# Tuning a minibinder against a DUF3795 domain-containing protein

Target, a DUF3795 domain-containing protein: MTDEEIKESIAPCGLCCETCFAHVDGDIRTLSLKLKEKLGNFHLNAKRFETLLENPIFSKYPDFKEMLDYFAAENCRGCRNEQCKLFRNCGIRKCHQEKQIDFCYQCDRFPCEKTNFDPGLHKAWVIINEKIRTIGIEPYCQGARTRCRYP

Starting binder: GEPTKEEARAEVDSAPPDERGFAIFGAAEHASFGGEAHAEALVDLVRDDPSNRETIERYLGPDETELREALRAQ

Predicted structure:
């Protein structure tokens, strides 16, 4: 992989954007757009199929469509391009611009508190960057891209 | 020093319910790059409650075959 491919897949903090639900170029949005296109105006048929097929699952289609529309939206363009819209108090973008580094594992002050993550995510962030330091950024990226993001 | 299996297990057990997923993720990540105690704690979690197996297996990479087999043996 090139350095640019890795940076498109892995955020400055080490989290994987490619598998993130919110990233505009991520797998979940890409698949959601395709599903939305294939379903088209299925909401018009859902009420009909509930009756014709005698299956109450179709009554849940409006809530499903709302969620599908959310996944298909342009929620996040990545922390290298904009301030994070999910973790709005995260200081990593500013920090990386000031230090001119690409990833937190490269910082001699890691670990720190500049992410402003909740305690659970903070621990995950530390573990992720320790893993990157141990196995390298490219093997980490390859593994992260192929794992279930939300098991 | 390296945590014991009991310390690794406690990290998961002490997590609030809404943070348990992050705690399991942390143990799985540690296991993926040399954390033997964390791997053993995950096996114990499945032994104690088999409903954890499918969730924990989803955190594993394709090359973590030994741990996956150990979880399935429970």
């Amino acid at each position: 992989m090139t350095d640019e491919e890795i940076k498109e897949s892995i955020a400055p903090c080490g989290l994987c954007c490619e598998t993130c639900f919110a990233h505009v170029d991520g797998d979940i949005r890409t698949l959601s757009l395709k599903l939305k296109e294939k379903l088209g105006n299925f909401h018009l048929n859902a009420k009909r199929f509930e009756t014709l097929l005698e299956n109450p699952i179709f009554s849940k289609y409006p809530d499903f469509k709302e969620m599908l529309d959310y996944f298909a939206a342009e929620n996040c363009r990545g922390c290298r391009n904009e301030q994070c819209k999910l973790f709005r108090n995260c200081g990593i973008r500013k920090c990386h611009q000031e230090k001119q580094i690409d990833f937190c594992y490269q910082c001699d002050r890691f670990p720190c508190e500049k992410t402003n993550f909740d305690p659970g995510l903070h621990k995950a962030w530390v573990i992720i960057n320790e893993k990157i330091r141990t196995i390298g950024i490219e093997p980490y990226c390859q593994g992260a891209r192929t794992r279930c993001r939300y098991p | 020093g390296e945590p014991t299996k009991e310390e690794a297990r406690a990290e998961v057990d002490s997590a609030p319910p809404d943070e348990r997923g992050f705690a399991i993720f942390g143990a799985a990540e540690h296991a993926s790059f040399g954390g033997e105690a964390h791997a053993e704690a995950l096996v114990d979690l499945v032994r104690d409650d088999p409903s954890n197996r499918e969730t924990i297996e989803r955190y594993l990479g394709p090359d973590e075959t030994e741990l996956r087999e150990a979880l399935r043996a429970q």

All structures and binding effects described here are predicted by computer, and none has been measured in the lab.

## Round 1: R58->D

The binder's R58, in helix 4, rests against target P151. Putting aspartate there is strongly disfavored by the calculation, so the starting design remains the baseline.

The variant has no reliable bound position. Arginine's long aliphatic stem can lie against a proline ring, whereas aspartate probably brings charge close to that nonpolar surface with little packing in return.

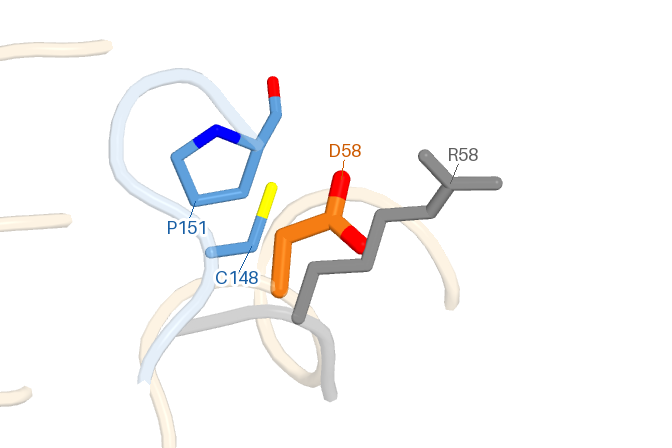
R58->D near target C148 and P151, with the old side chain in gray, the new one in orange and target residues in blue. Throughout, dashed lines are the polar contacts of just the one model drawn; the text counts only contacts that most of the models share.

## Round 2: P16->A and F33->R

Binder P16 is a loop residue with no consistent target contact, while F33, in helix 2, lies across target E130, K131 and T134. The pair gives a large predicted loss and is dropped.

No dependable complex emerges. Arginine may be a poor substitute for a nonpolar ring beside the target's positive K131, but removing proline could also loosen the binder's loop.

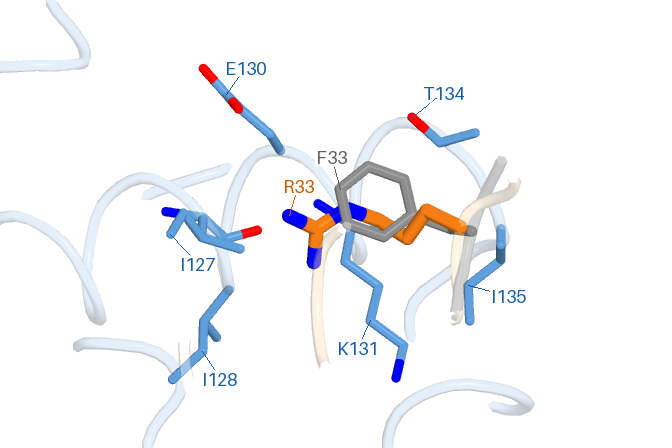
F33->R among target I127, I128, E130, K131, T134 and I135.

## Round 3: H30->N and Y59->M

In the binder's helix 2, H30 touches target I127. In helix 4, Y59 leans on target P151 and makes a backbone hydrogen bond with target R147. Changing both is predicted to be very damaging, and the baseline holds.

The binder's placement becomes uncertain. Each change removes a flat ring from the interface, so poorer packing is plausible, though this round cannot say which ring matters.

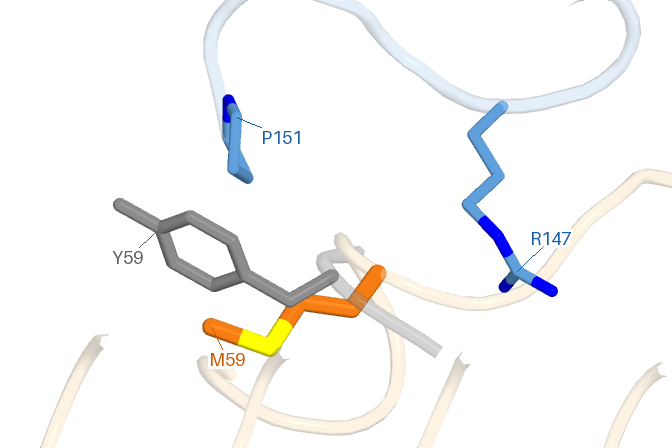
Y59->M beside target R147 and P151.

## Round 4: E19->R and G26->S

Both positions are in the binder's helix 2, where E19 has no lasting target contact and G26 just grazes target I127. The calculation heavily disfavors the combination, and neither change is kept.

There is no trustworthy bound model, and the sparse original contacts do not explain a loss this large. The charge reversal, the new hydroxyl near an isoleucine, or both could be responsible.

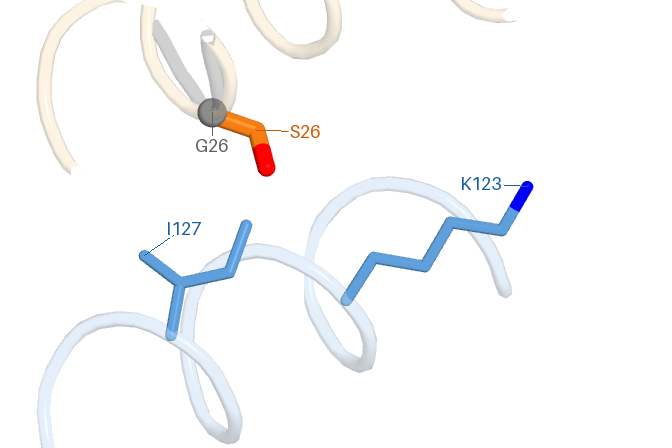
G26->S near target K123 and I127.

## Round 5: E29->I and F33->W

Binder E29, in helix 2, sits against target I127 and forms salt bridges with target K131 and R147. One turn along, F33 covers target E130, K131 and T134. The result is a large predicted loss, leaving the baseline as it is.

The calculation finds no convincing way to seat this variant. Isoleucine cannot form salt bridges, which is a likely cost, although tryptophan's bulk may contribute too.

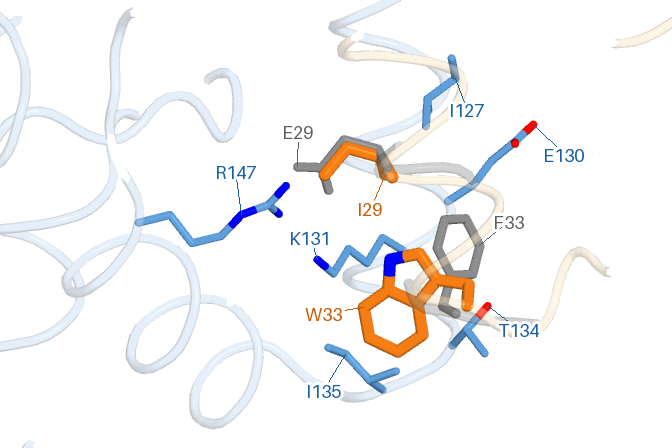
E29->I and F33->W with target I127, E130, K131, T134, I135 and R147.

## Round 6: F25->I

From the binder's helix 2, F25 presses against a hydrophobic patch formed by target A124 and I128. Isoleucine is predicted to be severely damaging here, so phenylalanine stays.

The complex is no longer well defined. Since both side chains are nonpolar, shape and reach probably matter: isoleucine is shorter, branches close to the backbone and has no broad face to lay on the patch.

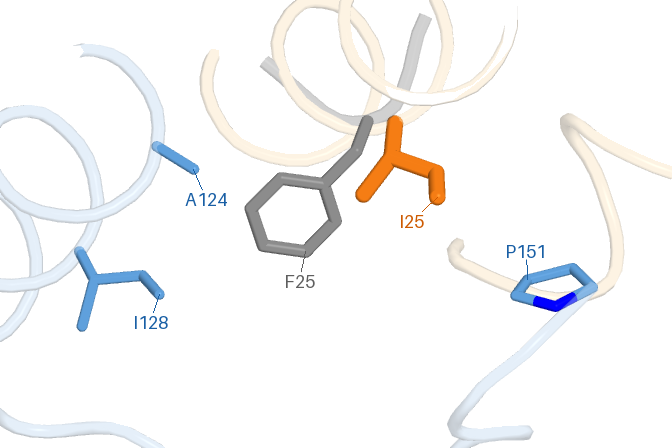
F25->I facing target A124, I128 and P151.

## Round 7: F33->Q

This time the binder's F33, which spans target E130, K131 and T134, changes alone. Glutamine is strongly disfavored by the calculation and is not carried forward.

No clear binding arrangement remains. Those target residues have charged or polar groups, but their carbon atoms also offer a packing surface, which seems to suit a nonpolar partner better than an amide.

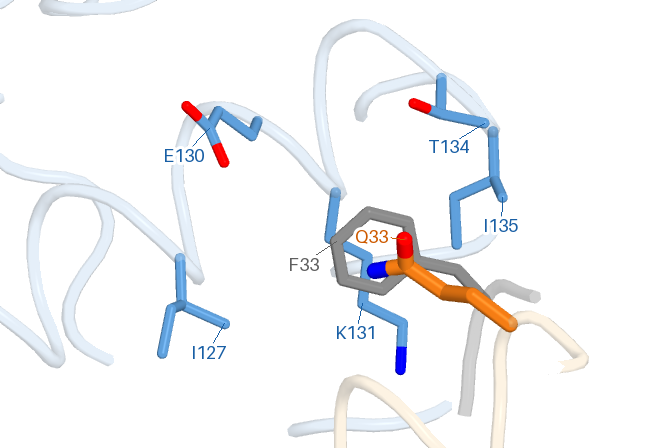
F33->Q next to target I127, E130, K131, T134 and I135.

## Round 8: E29->W and R58->Q

Binder E29 pairs with the charges of target K131 and R147 and touches target I127, while binder R58 contacts target P151. A large predicted loss follows, and the starting design is still the baseline.

The variant cannot be placed with confidence. As in round 5, removing the acid beside the target's basic residues is a reasonable suspect, but again a second change prevents a clean assignment.

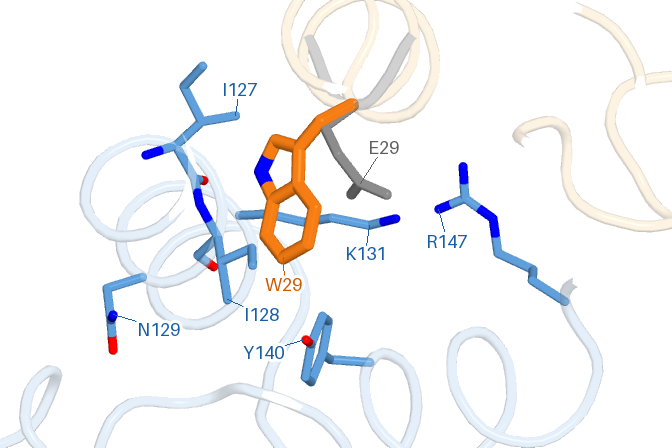
E29->W among target I127, I128, N129, K131, Y140 and R147.

## Round 9: R58->L and G61->D

The binder's R58 lies on target P151, and G61, in the loop after helix 4, only brushes target R147. Together the changes are predicted to be advantageous, and this variant becomes the baseline.

L58 nestles against target C148, and their backbones share a hydrogen bond. D61 forms salt bridges with target K131 and R147, and the binder's F22 and F25 both pick up target P151. The added acid plausibly complements the basic patch. Leucine's side chain takes no part in the hydrogen bond but may help position the main chain. Either change, or both, could supply the gain.

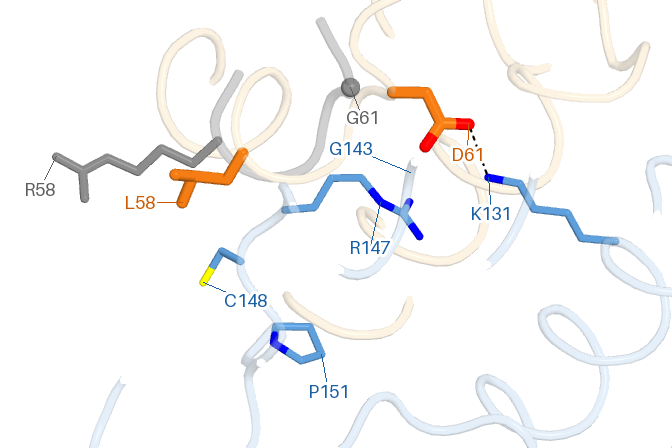
R58->L and G61->D with target K131, G143, R147, C148 and P151.

## Round 10: F33->V

In the new baseline, binder F33 still rests on target E130, K131 and T134. The calculation disfavors valine, and it is set aside.

V33 keeps target K131 and T134 but no longer reaches E130, and binder H30 loses its contact with target I127. Valine is nonpolar but apparently too short to cover this stretch of helix.

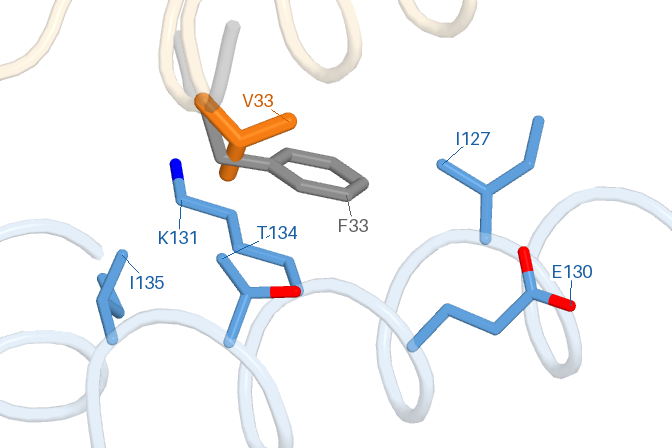
F33->V alongside target I127, E130, K131, T134 and I135.

## Round 11: G26->Y and F33->M

Binder G26, having no side chain, hardly meets target I127, while F33 lies over target E130, K131 and T134. This pair brings a predicted gain, and both changes join the baseline.

Y26 extends onto target K123 and I127. M33 keeps the phenylalanine's partners and adds target I127. Some packing is given up, as binder F22 leaves target G120 and L121, and binder F25 leaves target A124. Tyrosine probably fills unused space while flexible methionine follows the helix surface, though their contributions cannot be separated.

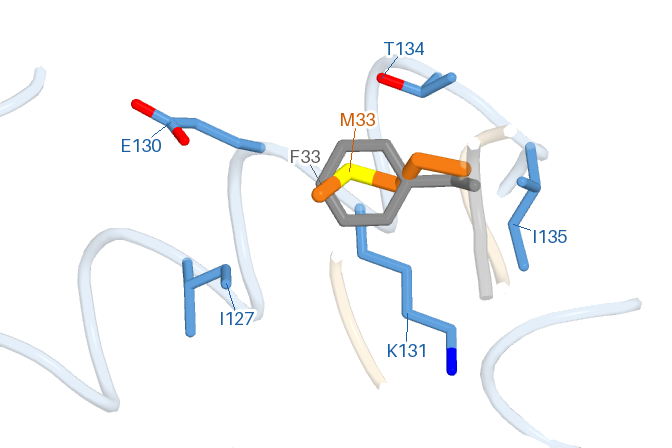
F33->M with target I127, E130, K131, T134 and I135.

## Round 12: E29->D and M33->F

The binder's E29 lies against target I127 and K131 and makes salt bridges to K131 and R147. Binder M33 contacts target I127, E130, K131 and T134. The combination is predicted to be highly damaging, so E29 and M33 remain.

The modelled binding position is unreliable. Aspartate keeps the charge but is one methylene shorter, suggesting that reach matters at position 29. Phenylalanine is accommodated in earlier baselines, although it may fit less well with Y26 present.

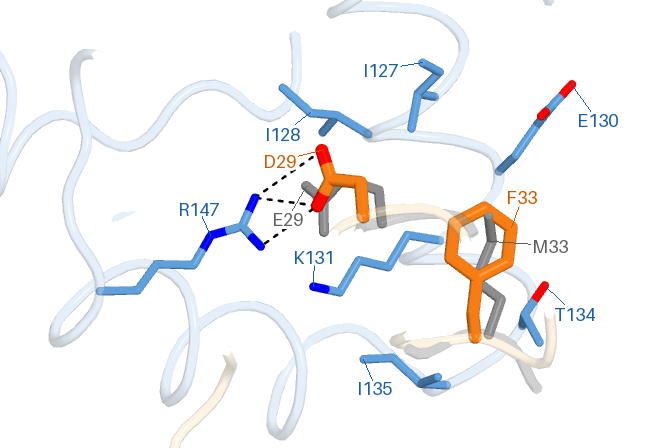
E29->D and M33->F near target I127, I128, E130, K131, T134, I135 and R147.

## Round 13: F25->W

In the current baseline, binder F25 contacts target P151 and no longer holds its original patch. Tryptophan is strongly favored by the calculation and enters the baseline.

W25 retains target P151 and also meets target A124, I127 and I128. The larger indole appears to bridge the target's hydrophobic helix face and its loop proline. Together with the isoleucine result in round 6, this points to a preference for a broad aromatic side chain.

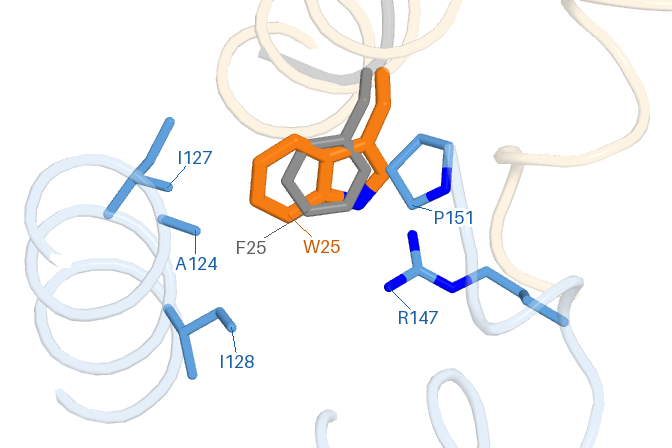
F25->W among target A124, I127, I128, R147 and P151.

## Round 14: H30->N

Binder H30 sits against target I127. Asparagine is predicted to be roughly neutral, and the baseline keeps histidine.

N30 makes only glancing contact with that isoleucine, which may matter little because neighboring binder residues already cover it. This casts suspicion on Y59->M for the loss in round 3, though the baseline differs between the two rounds.

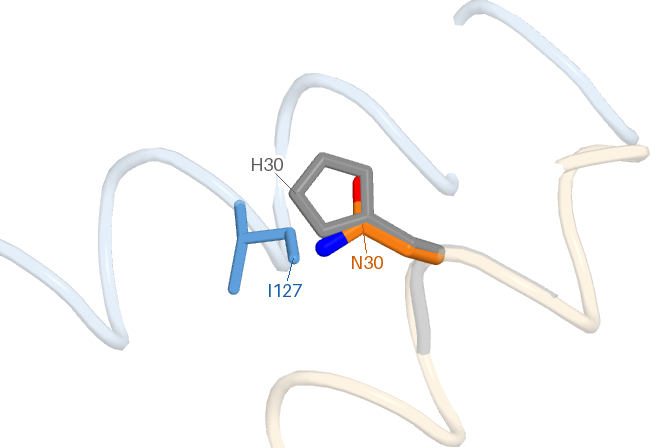
H30->N beside target I127.

## Round 15: Y26->D and S32->W

In the binder's helix 2, Y26 lies along target K123 and I127, and S32 hydrogen bonds to target K131. The predicted loss is large, and both changes are discarded.

No credible bound arrangement is found. Aspartate gives up the ring and puts a charge near target I127, while tryptophan removes the serine hydroxyl and may crowd target K131. Either could be enough.

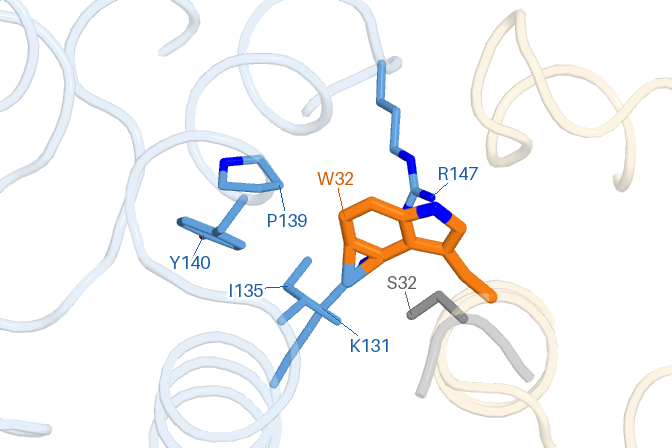
S32->W near target K131, I135, P139, Y140 and R147.

## Round 16: F22->D and D61->S

Binder F22, in helix 2, now rests on target K123 and A124. Binder D61 forms salt bridges with target K131 and R147 and touches target G143. The calculation strongly disfavors this pair, and the baseline stands.

D22 has no persistent target contact, and S61 merely skims target G143, with the salt bridges gone. The binder's H30 and M33 also lose target I127, and Y59 loses target C148. Removing hydrophobic packing and charge pairing together probably loosens the wider interface, but neither change is isolated.

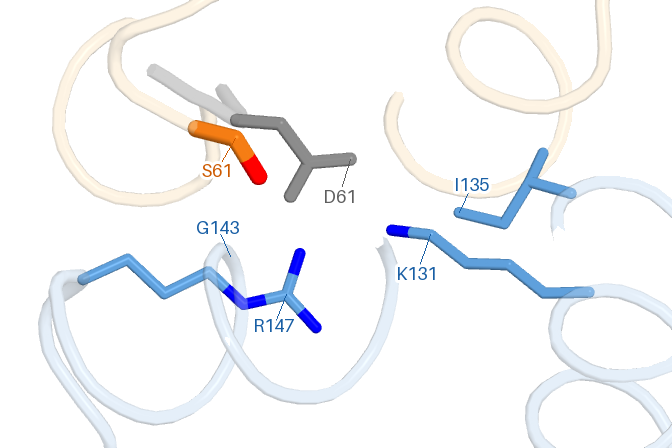
D61->S with target K131, I135, G143 and R147.

## The best design

The best design is the round 13 variant, which carries F25->W, G26->Y, F33->M, R58->L and G61->D. It shows a large predicted gain over the start, and its interface is modelled with confidence.

Final binder: GEPTKEEARAEVDSAPPDERGFAIWYAAEHASMGGEAHAEALVDLVRDDPSNRETIELYLDPDETELREALRAQ

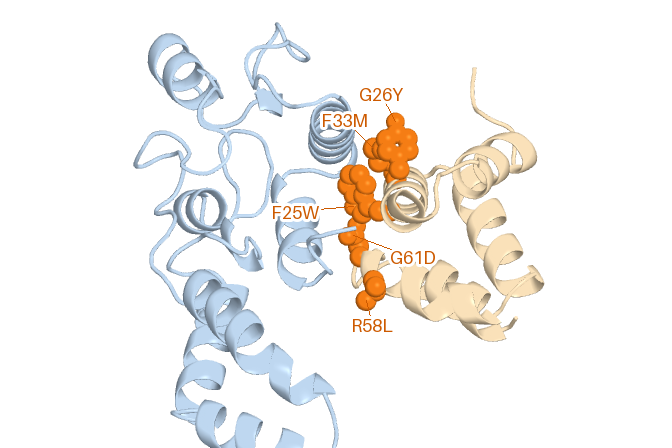
The final complex, with the target in pale blue, the binder in pale orange and the side chains that differ from the start as orange spheres.

## What this target wants from a binder

The predictions favor broad nonpolar coverage of the target helix around A124, I127 and I128. Tryptophan at binder position 25, which also reaches target P151, has the clearest individual support. The binder's aromatic F22 and Y26 extend that coverage to target K123. Position 33 does best with a sizeable nonpolar side chain, such as methionine or phenylalanine, across target E130, K131 and T134.

At the target's basic K131 and R147, the favored design supplies glutamate at 29 and aspartate at 61, with a small hydrogen-bonding serine at 32. Along the target loop from T146 to P151, the binder's L58, Y59 and P62 provide packing, and L58 and Y59 add backbone hydrogen bonds. Support for these positions comes mostly from paired changes and modelled contacts.

The calculations argue against isoleucine at 25, glutamine or valine at 33, and aspartate at 58. Less directly, they discourage removing or shortening the interface acids, swapping the aromatics at 22 and 26 for aspartate, and adding bulk at 32. Position 30 looks more forgiving, with asparagine predicted to be tolerated.